# Nanobody variants against a bacterial Pleckstrin homology domain

The starting design is a 124-residue nanobody (VHH) directed at a bacterial Pleckstrin homology domain-containing protein from *Bombilactobacillus bombi*. Every structure and binding outcome here is computed, and none is measured.

Target sequence: MNNRIEVNDKRLTIVPIGLDKLWSFKSKLSIPLDHVVGATIDAGIWKDQKGIRNPGLGLPNKLAGTFISQGERTFWNAIIKDDPIVIQLRNEEFVRIVVSMPRSQARQIVDRINSSI

Starting design: QVQLVESGGGMVQPGGSLRLSCAASGFSFRIYFMAWVRRAPGKGPEWVSTIRAFDGKTYYADSVKGRFTISRDNAKNTLYLQMNSLKPEDTALYYCARADGVSYKSGSLNFDYWGQGTQVTVSS

A model of the two together, with the target as the first chain:
């Protein structure tokens, strides 16, 4: 599973890559940075209740797309093998974004997001 | 610089209560998992409790469940541990610790910064 995450001085951009565009039903997410509360690596997020797919792919080791639990929308594009980055949002359709990356990349991106907000 | 300063320790009788505080500075407090770890005399560190970033979900070691309550105040950058029904076995140096966000259970915790600790002594 592959994601490209870009941060400029105004926006956070998340691009699912390759077949993940298909499974997540999104080619790109673009979020104003002032709508970003913060980011963290949270392996425990896999144990949270994910809710109902609308639309998306849900396998034991892979989630992609939109998941709705208790009226809250979460965007997933993650495999259990990688580290999940949880990005908390405000004033957006999604209350959070969960994307995964290999550990060294995940730490680097989390630090970039948090230093930019 | 990242700084964690614990306070609120002291001497209490069995059955007593204490409230520990940890003042955090030098980092964006609310985006980190925070934990309490204790070290009894002559023993290694023992994880006590963790509180998750953002939603504040809490986790406890079995030895303290029902007696201790972890909490945080993100506006004040402060972590708390309310300790009730204290036992002599709770005597230890209590550390505030920042987790790197990948671990919130004992045995898989990865703490990158620690405070100096505050002593809790439970004795008659």
């Amino acid at each position: 599973m592959n994601n490209r995450i870009e941060v400029n001085d105004k926006r956070l951009t998340i691009v699912p890559i390759g077949l993940d565009k298909l499974w997540s039903f999104k080619s790109k997410l673009s979020i104003p940075l002032d709508h970003v509360v913060g980011a963290t690596i949270d392996a425990g997020i896999w144990k949270d209740q994910k809710g109902i797919r609308n639309p998306g792919l849900g396998l034991p080791n892979k989630l992609a797309g939109t998941f709705i639990s208790q009226g809250e929308r979460t965007f997933w594009n993650a495999i259990i093998k990688d580290d999940p980055i949880v990005i908390q949002l405000r004033n957006e359709e999604f209350v959070r974004i969960v994307v995964s990356m290999p550990r060294s990349q995940a730490r680097q991106i989390v630090d970039r997001i948090n230093s930019s907000i | 610089q990242v700084q964690l300063v614990e306070s609120g320790g002291g001497m209490v009788q069995p059955g007593g209560s204490l409230r520990l505080s940890c003042a955090a500075s030098g980092f964006s407090f609310r985006i980190y998992f925070m934990a309490w770890v204790r070290r009894a005399p002559g023993k290694g560190p023992e994880w006590v409790s963790t509180i998750r970033a953002f939603d504040g979900k809490t986790y406890y070691a079995d030895s303290v469940k029902g007696r201790f309550t972890i909490s945080r105040d993100n506006a004040k950058n402060t972590l708390y541990l309310q300790m009730n029904s204290l036992k002599p076995e709770d005597t230890a140096l209590y550390y505030c610790a920042r987790a790197d966000g990948v671990s919130y259970k004992s045995g898989s915790l990865n703490f990158d910064y620690w405070g100096q600790g505050t002593q809790v002594t439970v004795s008659s």

Residues are numbered sequentially along each chain, without an antibody numbering scheme.

All three binding loops touch the target in the starting model. In CDR1, Arg30 lies against target Val37, Ile31 against Asn114 and Phe33 against Asp42. In CDR2, Phe54 covers a strand surface formed by target Val37 to Thr40 and Gln88, while Arg52 forms salt bridges with target Asp42 and Asp48. In CDR3, Val102 meets target Ile41, and Tyr104 rests on target Gly44 in the adjoining helix.

## CDR1, CDR2 and the strand surface

The R30W/F33N variant is predicted to be a weaker binder than the starting design, which remains the running best. The mutations remove the positive charge of binder Arg30 from beside target Arg90 and replace the ring against target Asp42 with a small amide. The candidate has no reliable placement on the target, so its new contacts are unknown, and the effects of the two mutations cannot be separated.

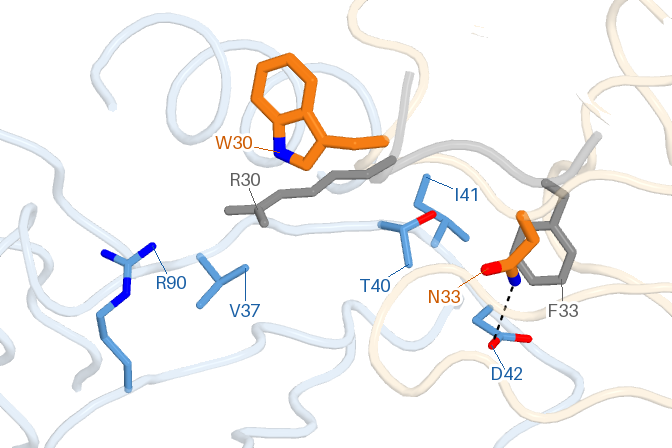
R30W/F33N near target Val37, Asp42 and Arg90, with old side chains in gray, new ones in orange and target residues in blue. These views use one predicted model apiece and draw its polar contacts as dashes; the description keeps to bonds found in a majority of the models.

As a result of F33N/Y104L, predicted affinity decreases. The binder gives up the aromatic rings that rest on target Asp42 and Gly44, and again the modelled complex is uncertain. F33N is common to both candidates so far and may contribute to the decline, but neither tests it alone.

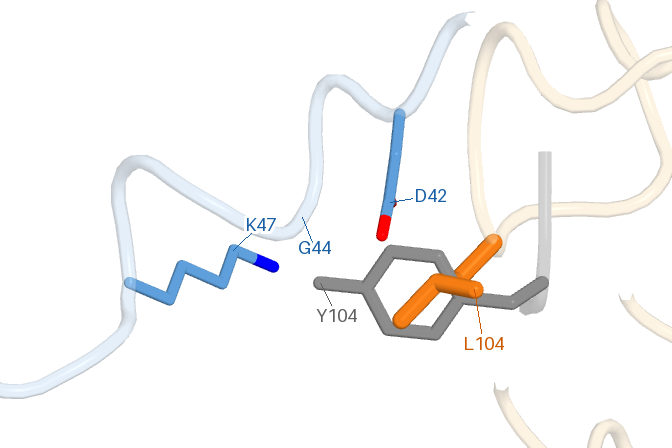
The Y104L site with target Asp42, Gly44 and Lys47.

With F54Q, the modelled association with the target seems to deteriorate. Binder Phe54 lies across target Val37, Gly38, Ala39, Thr40 and Gln88, whereas the glutamine variant finds no dependable pose. A strand containing glycine offers a fairly flat surface, which a flexible polar side chain probably covers less well than a hydrophobic ring.

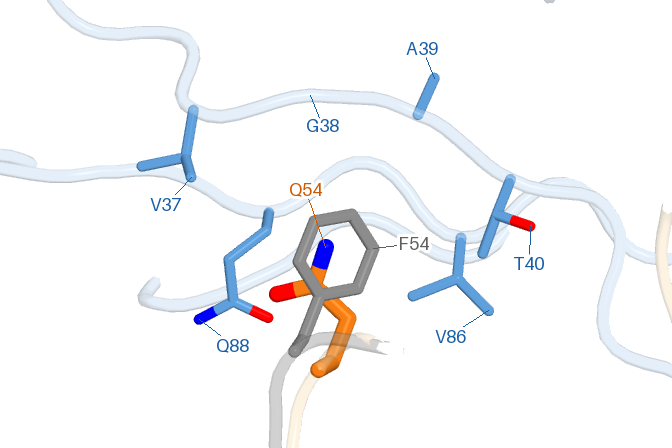
F54Q laid onto the earlier design's pose, beside target Val37 to Thr40, Val86 and Gln88.

Under R30F/R52E, computed affinity for the target goes down sharply. Binder Arg52 pairs with target Asp42 and Asp48, so a glutamate in its place would face acids of its own charge. Repulsion is a plausible cause, though the candidate cannot be placed with confidence and the simultaneous change beside target Val37 may also matter.

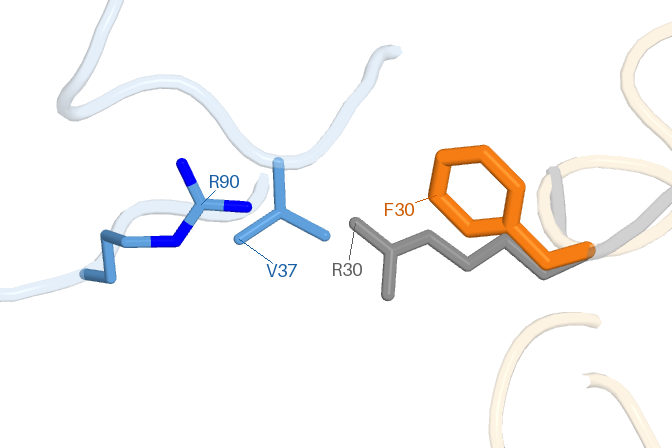
The R30F site, with the variant laid onto the earlier design's pose near target Val37 and Arg90.

If you make F54T, predicted binding goes down. Threonine is short, polar and branched close to the backbone, so it probably cannot span the target surface from Val37 to Gln88 as phenylalanine does. No trustworthy pose is available to confirm this.

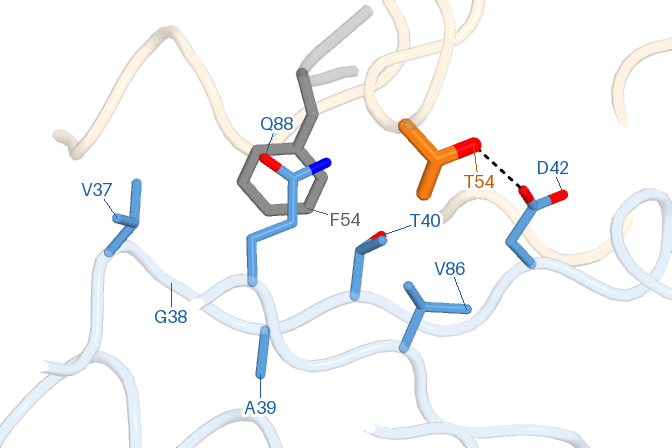
F54T with target Val37 to Thr40, Asp42, Val86 and Gln88.

With F54N in place, the binder appears to underperform the running best in the prediction. The ring's contacts with the target strands again give way to an uncertain placement. Asparagine, glutamine and threonine differ in shape but are all polar, which suggests that the common problem is lost hydrophobic surface.

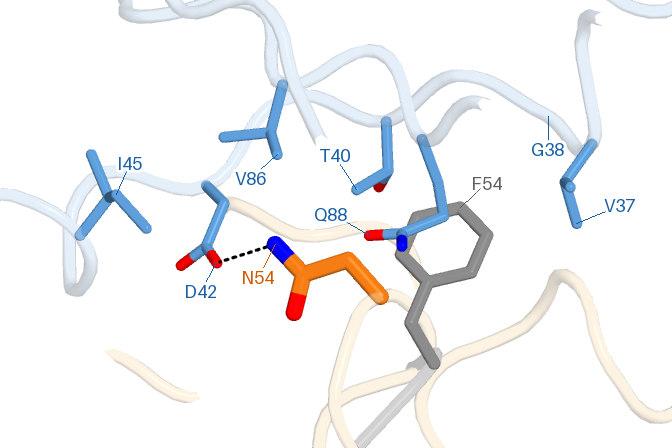
F54N with target residues including Val37, Gly38, Thr40 and Gln88.

The F54L variant is predicted to be about the same as the running best in binding. Leucine keeps the contacts with target Gly38, Ala39, Thr40 and Gln88. It no longer reaches target Val37, although binder Arg30 gains a hydrogen bond to that residue's backbone. A sizeable nonpolar side chain therefore seems sufficient here, even without a ring. With no clear gain, Phe54 stays.

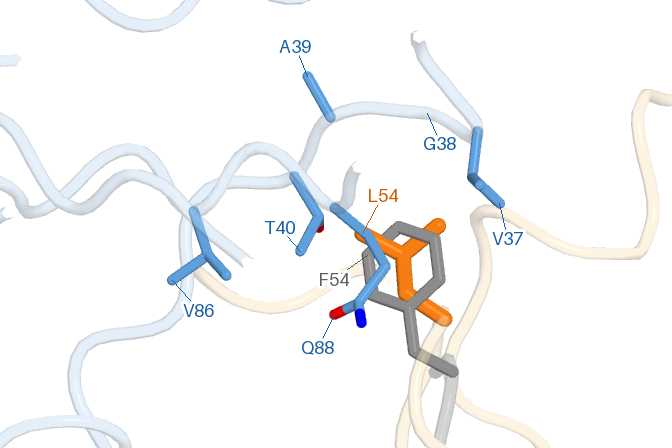
F54L with target Val37 to Thr40, Val86 and Gln88.

As a result of F33D, computed affinity decreases steeply. Binder Phe33 sits against target Asp42, and aspartate would put a second negative charge there. The candidate has no reliable pose, so repulsion remains an inference. The starting design is still the running best.

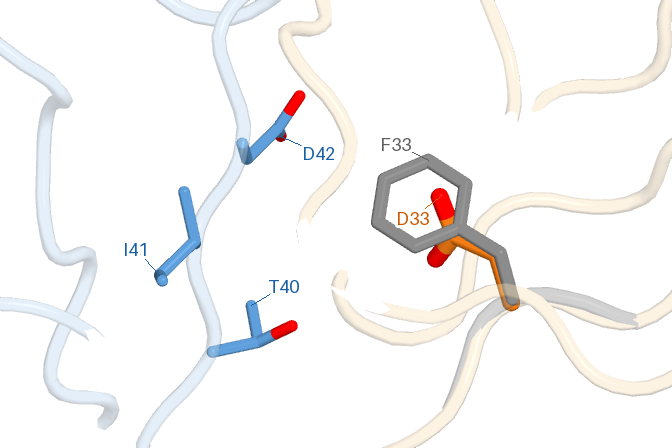
F33D laid onto the earlier design's pose, near target Thr40, Ile41 and Asp42.

## CDR3 and the surface around target Asp42

With K105E, the modelled association seems to improve. Binder Lys105 has no consistent partner on the target, while the new glutamate lies against target Lys47. The contact is not a salt bridge in this model, but an acid probably suits the neighborhood of a lysine better than another lysine does. K105E is carried forward.

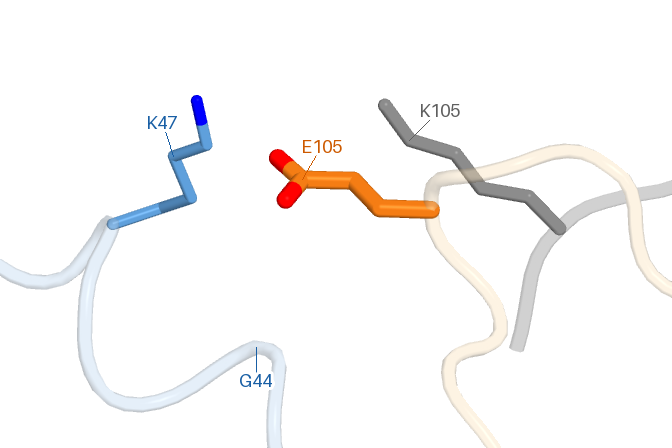
K105E with target Gly44 and Lys47.

Under S106Y, predicted affinity goes up by a large margin. Where serine makes no lasting contact, tyrosine lies against target Asp42 and Gly44 and hydrogen-bonds to Asp42 and the backbone of Ile45.

Contacts change along the loop too. Binder Gly101 gains backbone-to-backbone hydrogen bonds with target Ile41 and Ala43. Binder Tyr104 trades its contact with target Gly44 for a hydrogen bond from its own backbone to target Lys47, and binder Asp100 loses a backbone hydrogen bond to target Arg107. The larger side chain seems to seat CDR3 against the junction of strand and helix. The running best is now K105E/S106Y.

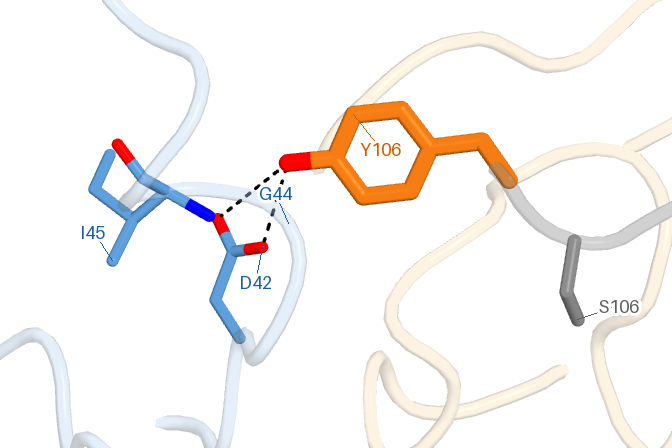
S106Y, with the old binder laid onto the new pose beside target Asp42, Gly44 and Ile45.

If you make F33A/V102R in this binder, computed binding goes up. Alanine gives up the contact with target Asp42. Binder Arg102 keeps valine's contacts with target Ile41 and Arg103 and adds a salt bridge to target Asp83, despite lying near the positive charges of target Arg103 and Arg107.

Elsewhere, binder Arg30 hydrogen-bonds to the backbone of target Val37, binder Ser103 pairs backbones with target Gly44, and binder Tyr104 meets target Ala43. Like-charge approaches disappear between binder Arg30 and target Arg90 and between binder Asp55 and target Asp48, while binder Asp100 loses a salt bridge to target Arg107. The Asp83 pairing is an attractive explanation, but neither mutation is tested alone. Both join the running best.

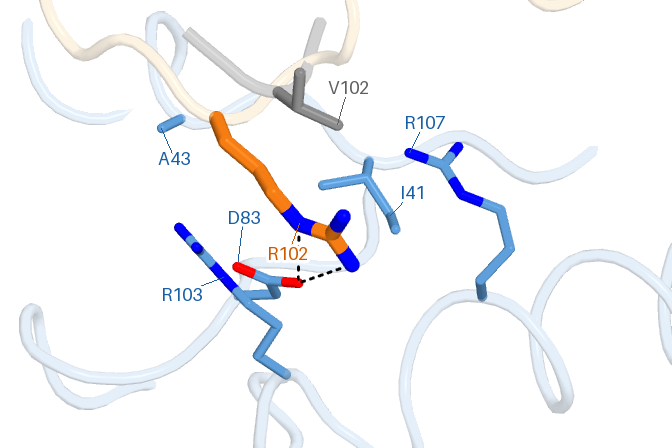
The V102R site with target Ile41, Ala43, Asp83, Arg103 and Arg107.

With R52G/Y106F in place, the binder is predicted to fall far short of the running best. Glycine removes the side chain that pairs with target Asp48, and phenylalanine lacks the hydroxyl that bonds to target Asp42. The candidate cannot be placed reliably, and either loss, or both, could be responsible.

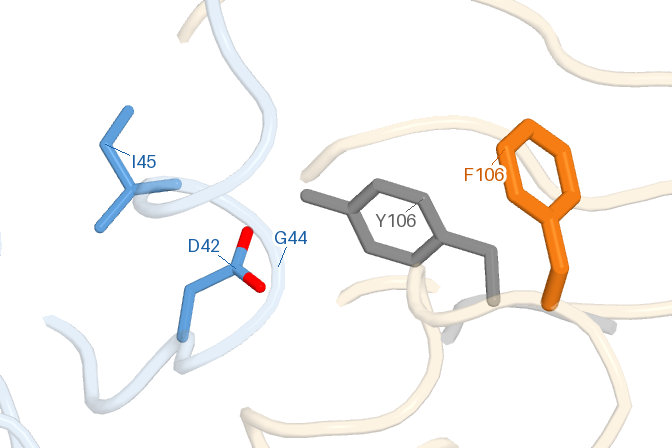
The Y106F site, with the variant laid onto the earlier design's pose near target Asp42, Gly44 and Ile45.

The D100R/R102G variant is modelled as a much weaker binder than the running best. Binder position 100 only grazes target Ile41 and Arg107, whether it holds aspartate or arginine. Gly102 loses the salt bridge to target Asp83 and merely brushes target Ile41 to Gly44. The backbone bond from binder Ser103 to target Gly44 also goes, and binder Asp55 again approaches target Asp48. Losing Arg102 probably matters, although a more flexible loop or the new positive charge near target Arg107 could share the blame.

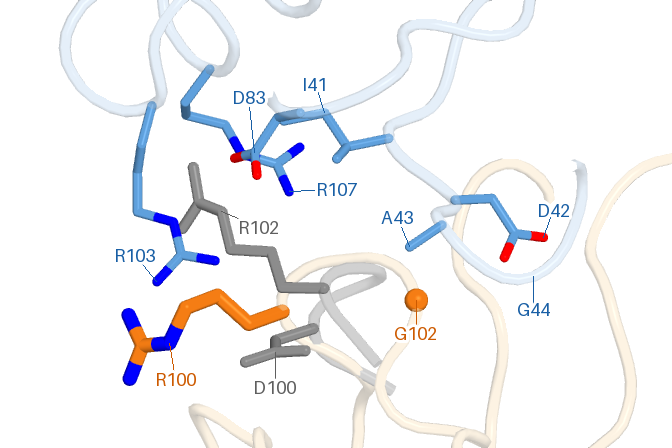
D100R/R102G with target Ile41 to Gly44, Asp83, Arg103 and Arg107.

## The target helix and neighboring Asp48

As a result of E105Y, predicted affinity decreases. In the running best, binder Glu105 now forms a salt bridge with target Lys47. Tyrosine still touches that lysine but cannot pair with its charge. Binder Phe54, Ser103 and Tyr104 also lose their respective contacts with target Val37, Gly44 and Ala43. Together with the earlier comparison against lysine, this suggests that position 105 benefits from negative charge more than from bulk.

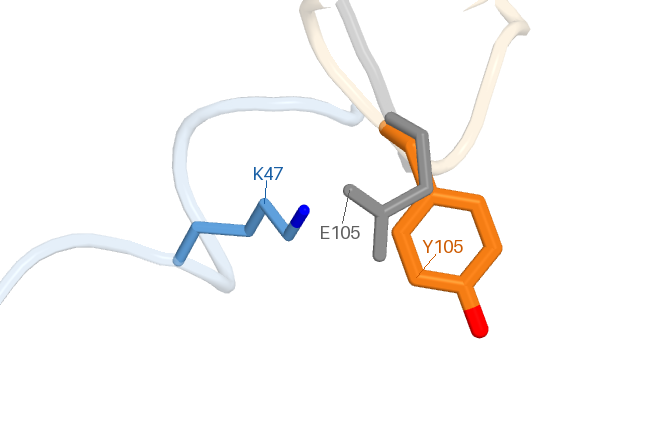
E105Y with target Lys47.

With Y106R, the modelled association seems to deteriorate severely. Arginine might be expected to pair with target Asp42, yet it makes no stable contact, and tyrosine's hold on target Asp42 and Gly44 is gone. Binder Ser103 loses its backbone bond to target Gly44, and binder Tyr104 loses its contact with target Trp46 and its hydrogen bond to the Ile80 backbone. Complementary charge apparently cannot replace the fit of the tyrosine.

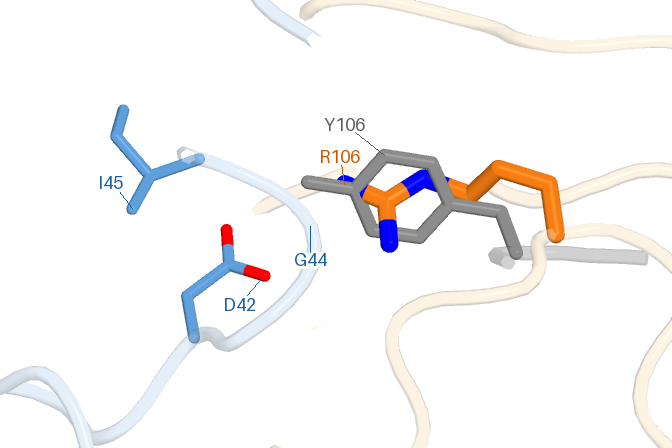
Y106R with target Asp42, Gly44 and Ile45.

Under Y106S, computed affinity goes down a long way. Restoring the original serine leaves this position without a steady partner. Binder Arg102 also comes off target Ile41, Ser103 loses its bond to target Gly44, and Tyr104 leaves target Trp46. The reversal supports the idea that Tyr106 holds neighboring CDR3 residues in place as well as making its own contacts.

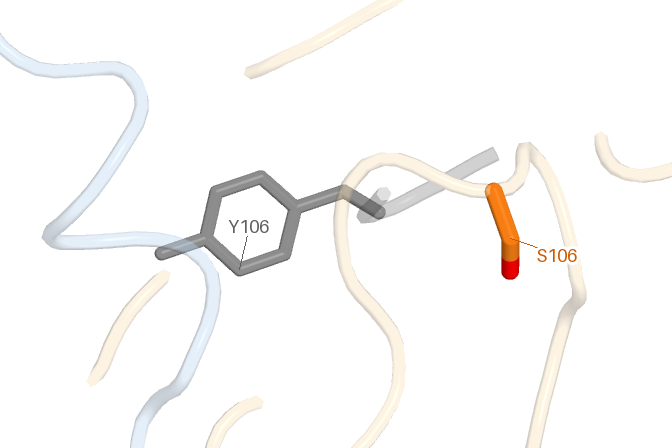
Y106S, with the old binder laid onto the new pose and no target residue close enough to draw.

If you make K57I, predicted binding stays about where it is. Binder Lys57 forms a salt bridge with target Asp48, while isoleucine finds no consistent contact. That bridge seems dispensable, perhaps because binder Arg52 also pairs with Asp48. The running best keeps Lys57.

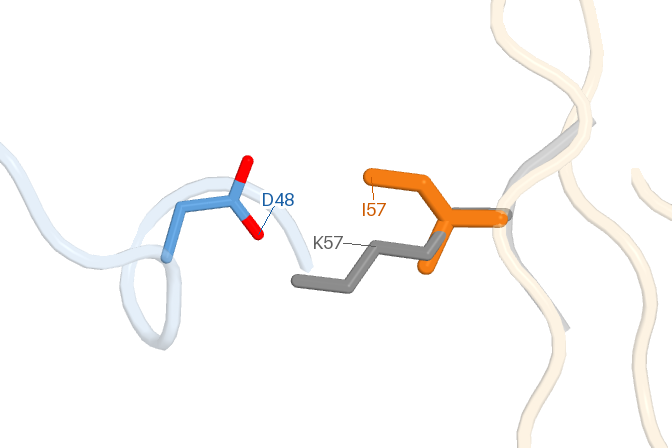
K57I with target Asp48.

## The whole interface

The best design overall is F33A/V102R/K105E/S106Y, which is predicted to bind far better than the start and has a confidently modelled interface.

Final design: QVQLVESGGGMVQPGGSLRLSCAASGFSFRIYAMAWVRRAPGKGPEWVSTIRAFDGKTYYADSVKGRFTISRDNAKNTLYLQMNSLKPEDTALYYCARADGRSYEYGSLNFDYWGQGTQVTVSS

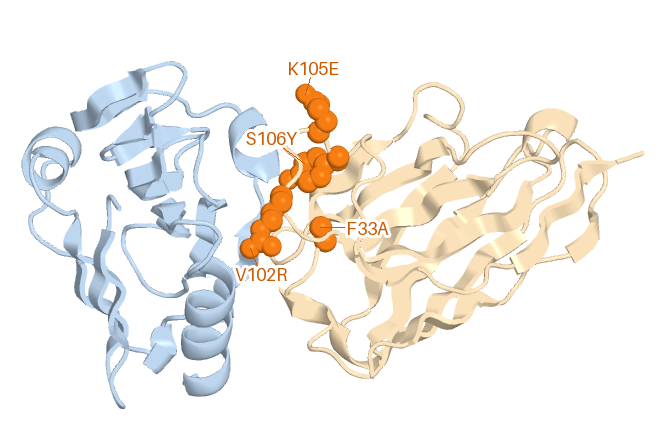
The final complex, with the target in pale blue, the binder in pale orange and the side chains that differ from the start as orange spheres.

The predictions favor a CDR3 that lies closely along target Ile41 to Lys47. The clearest requirement is tyrosine at binder position 106, where it rests on target Asp42 and Gly44 and hydrogen-bonds to Asp42. An acid at position 105 suits target Lys47. Arginine at 102 reaches target Asp83 and is favored together with alanine at 33, though their separate contributions are unknown. Around them, binder Gly101 and Ser103 bond to the target backbone, and Tyr104 lies against target Ala43, Trp46 and Ile80.

In CDR2, the predictions favor a large hydrophobic residue at position 54, either phenylalanine or leucine, to cover the target strands. They also support keeping Arg52 opposite target Asp48, although that evidence comes only from paired mutations. Position 57 tolerates the loss of its charge.

The changes to avoid, on these predictions, are polar side chains at 54, an acid at 33 or probably at 52, lysine or tyrosine in place of Glu105, and serine or arginine in place of Tyr106. Matching charges appears to help on this target, provided the side chain also fits the surface and leaves CDR3 seated against it.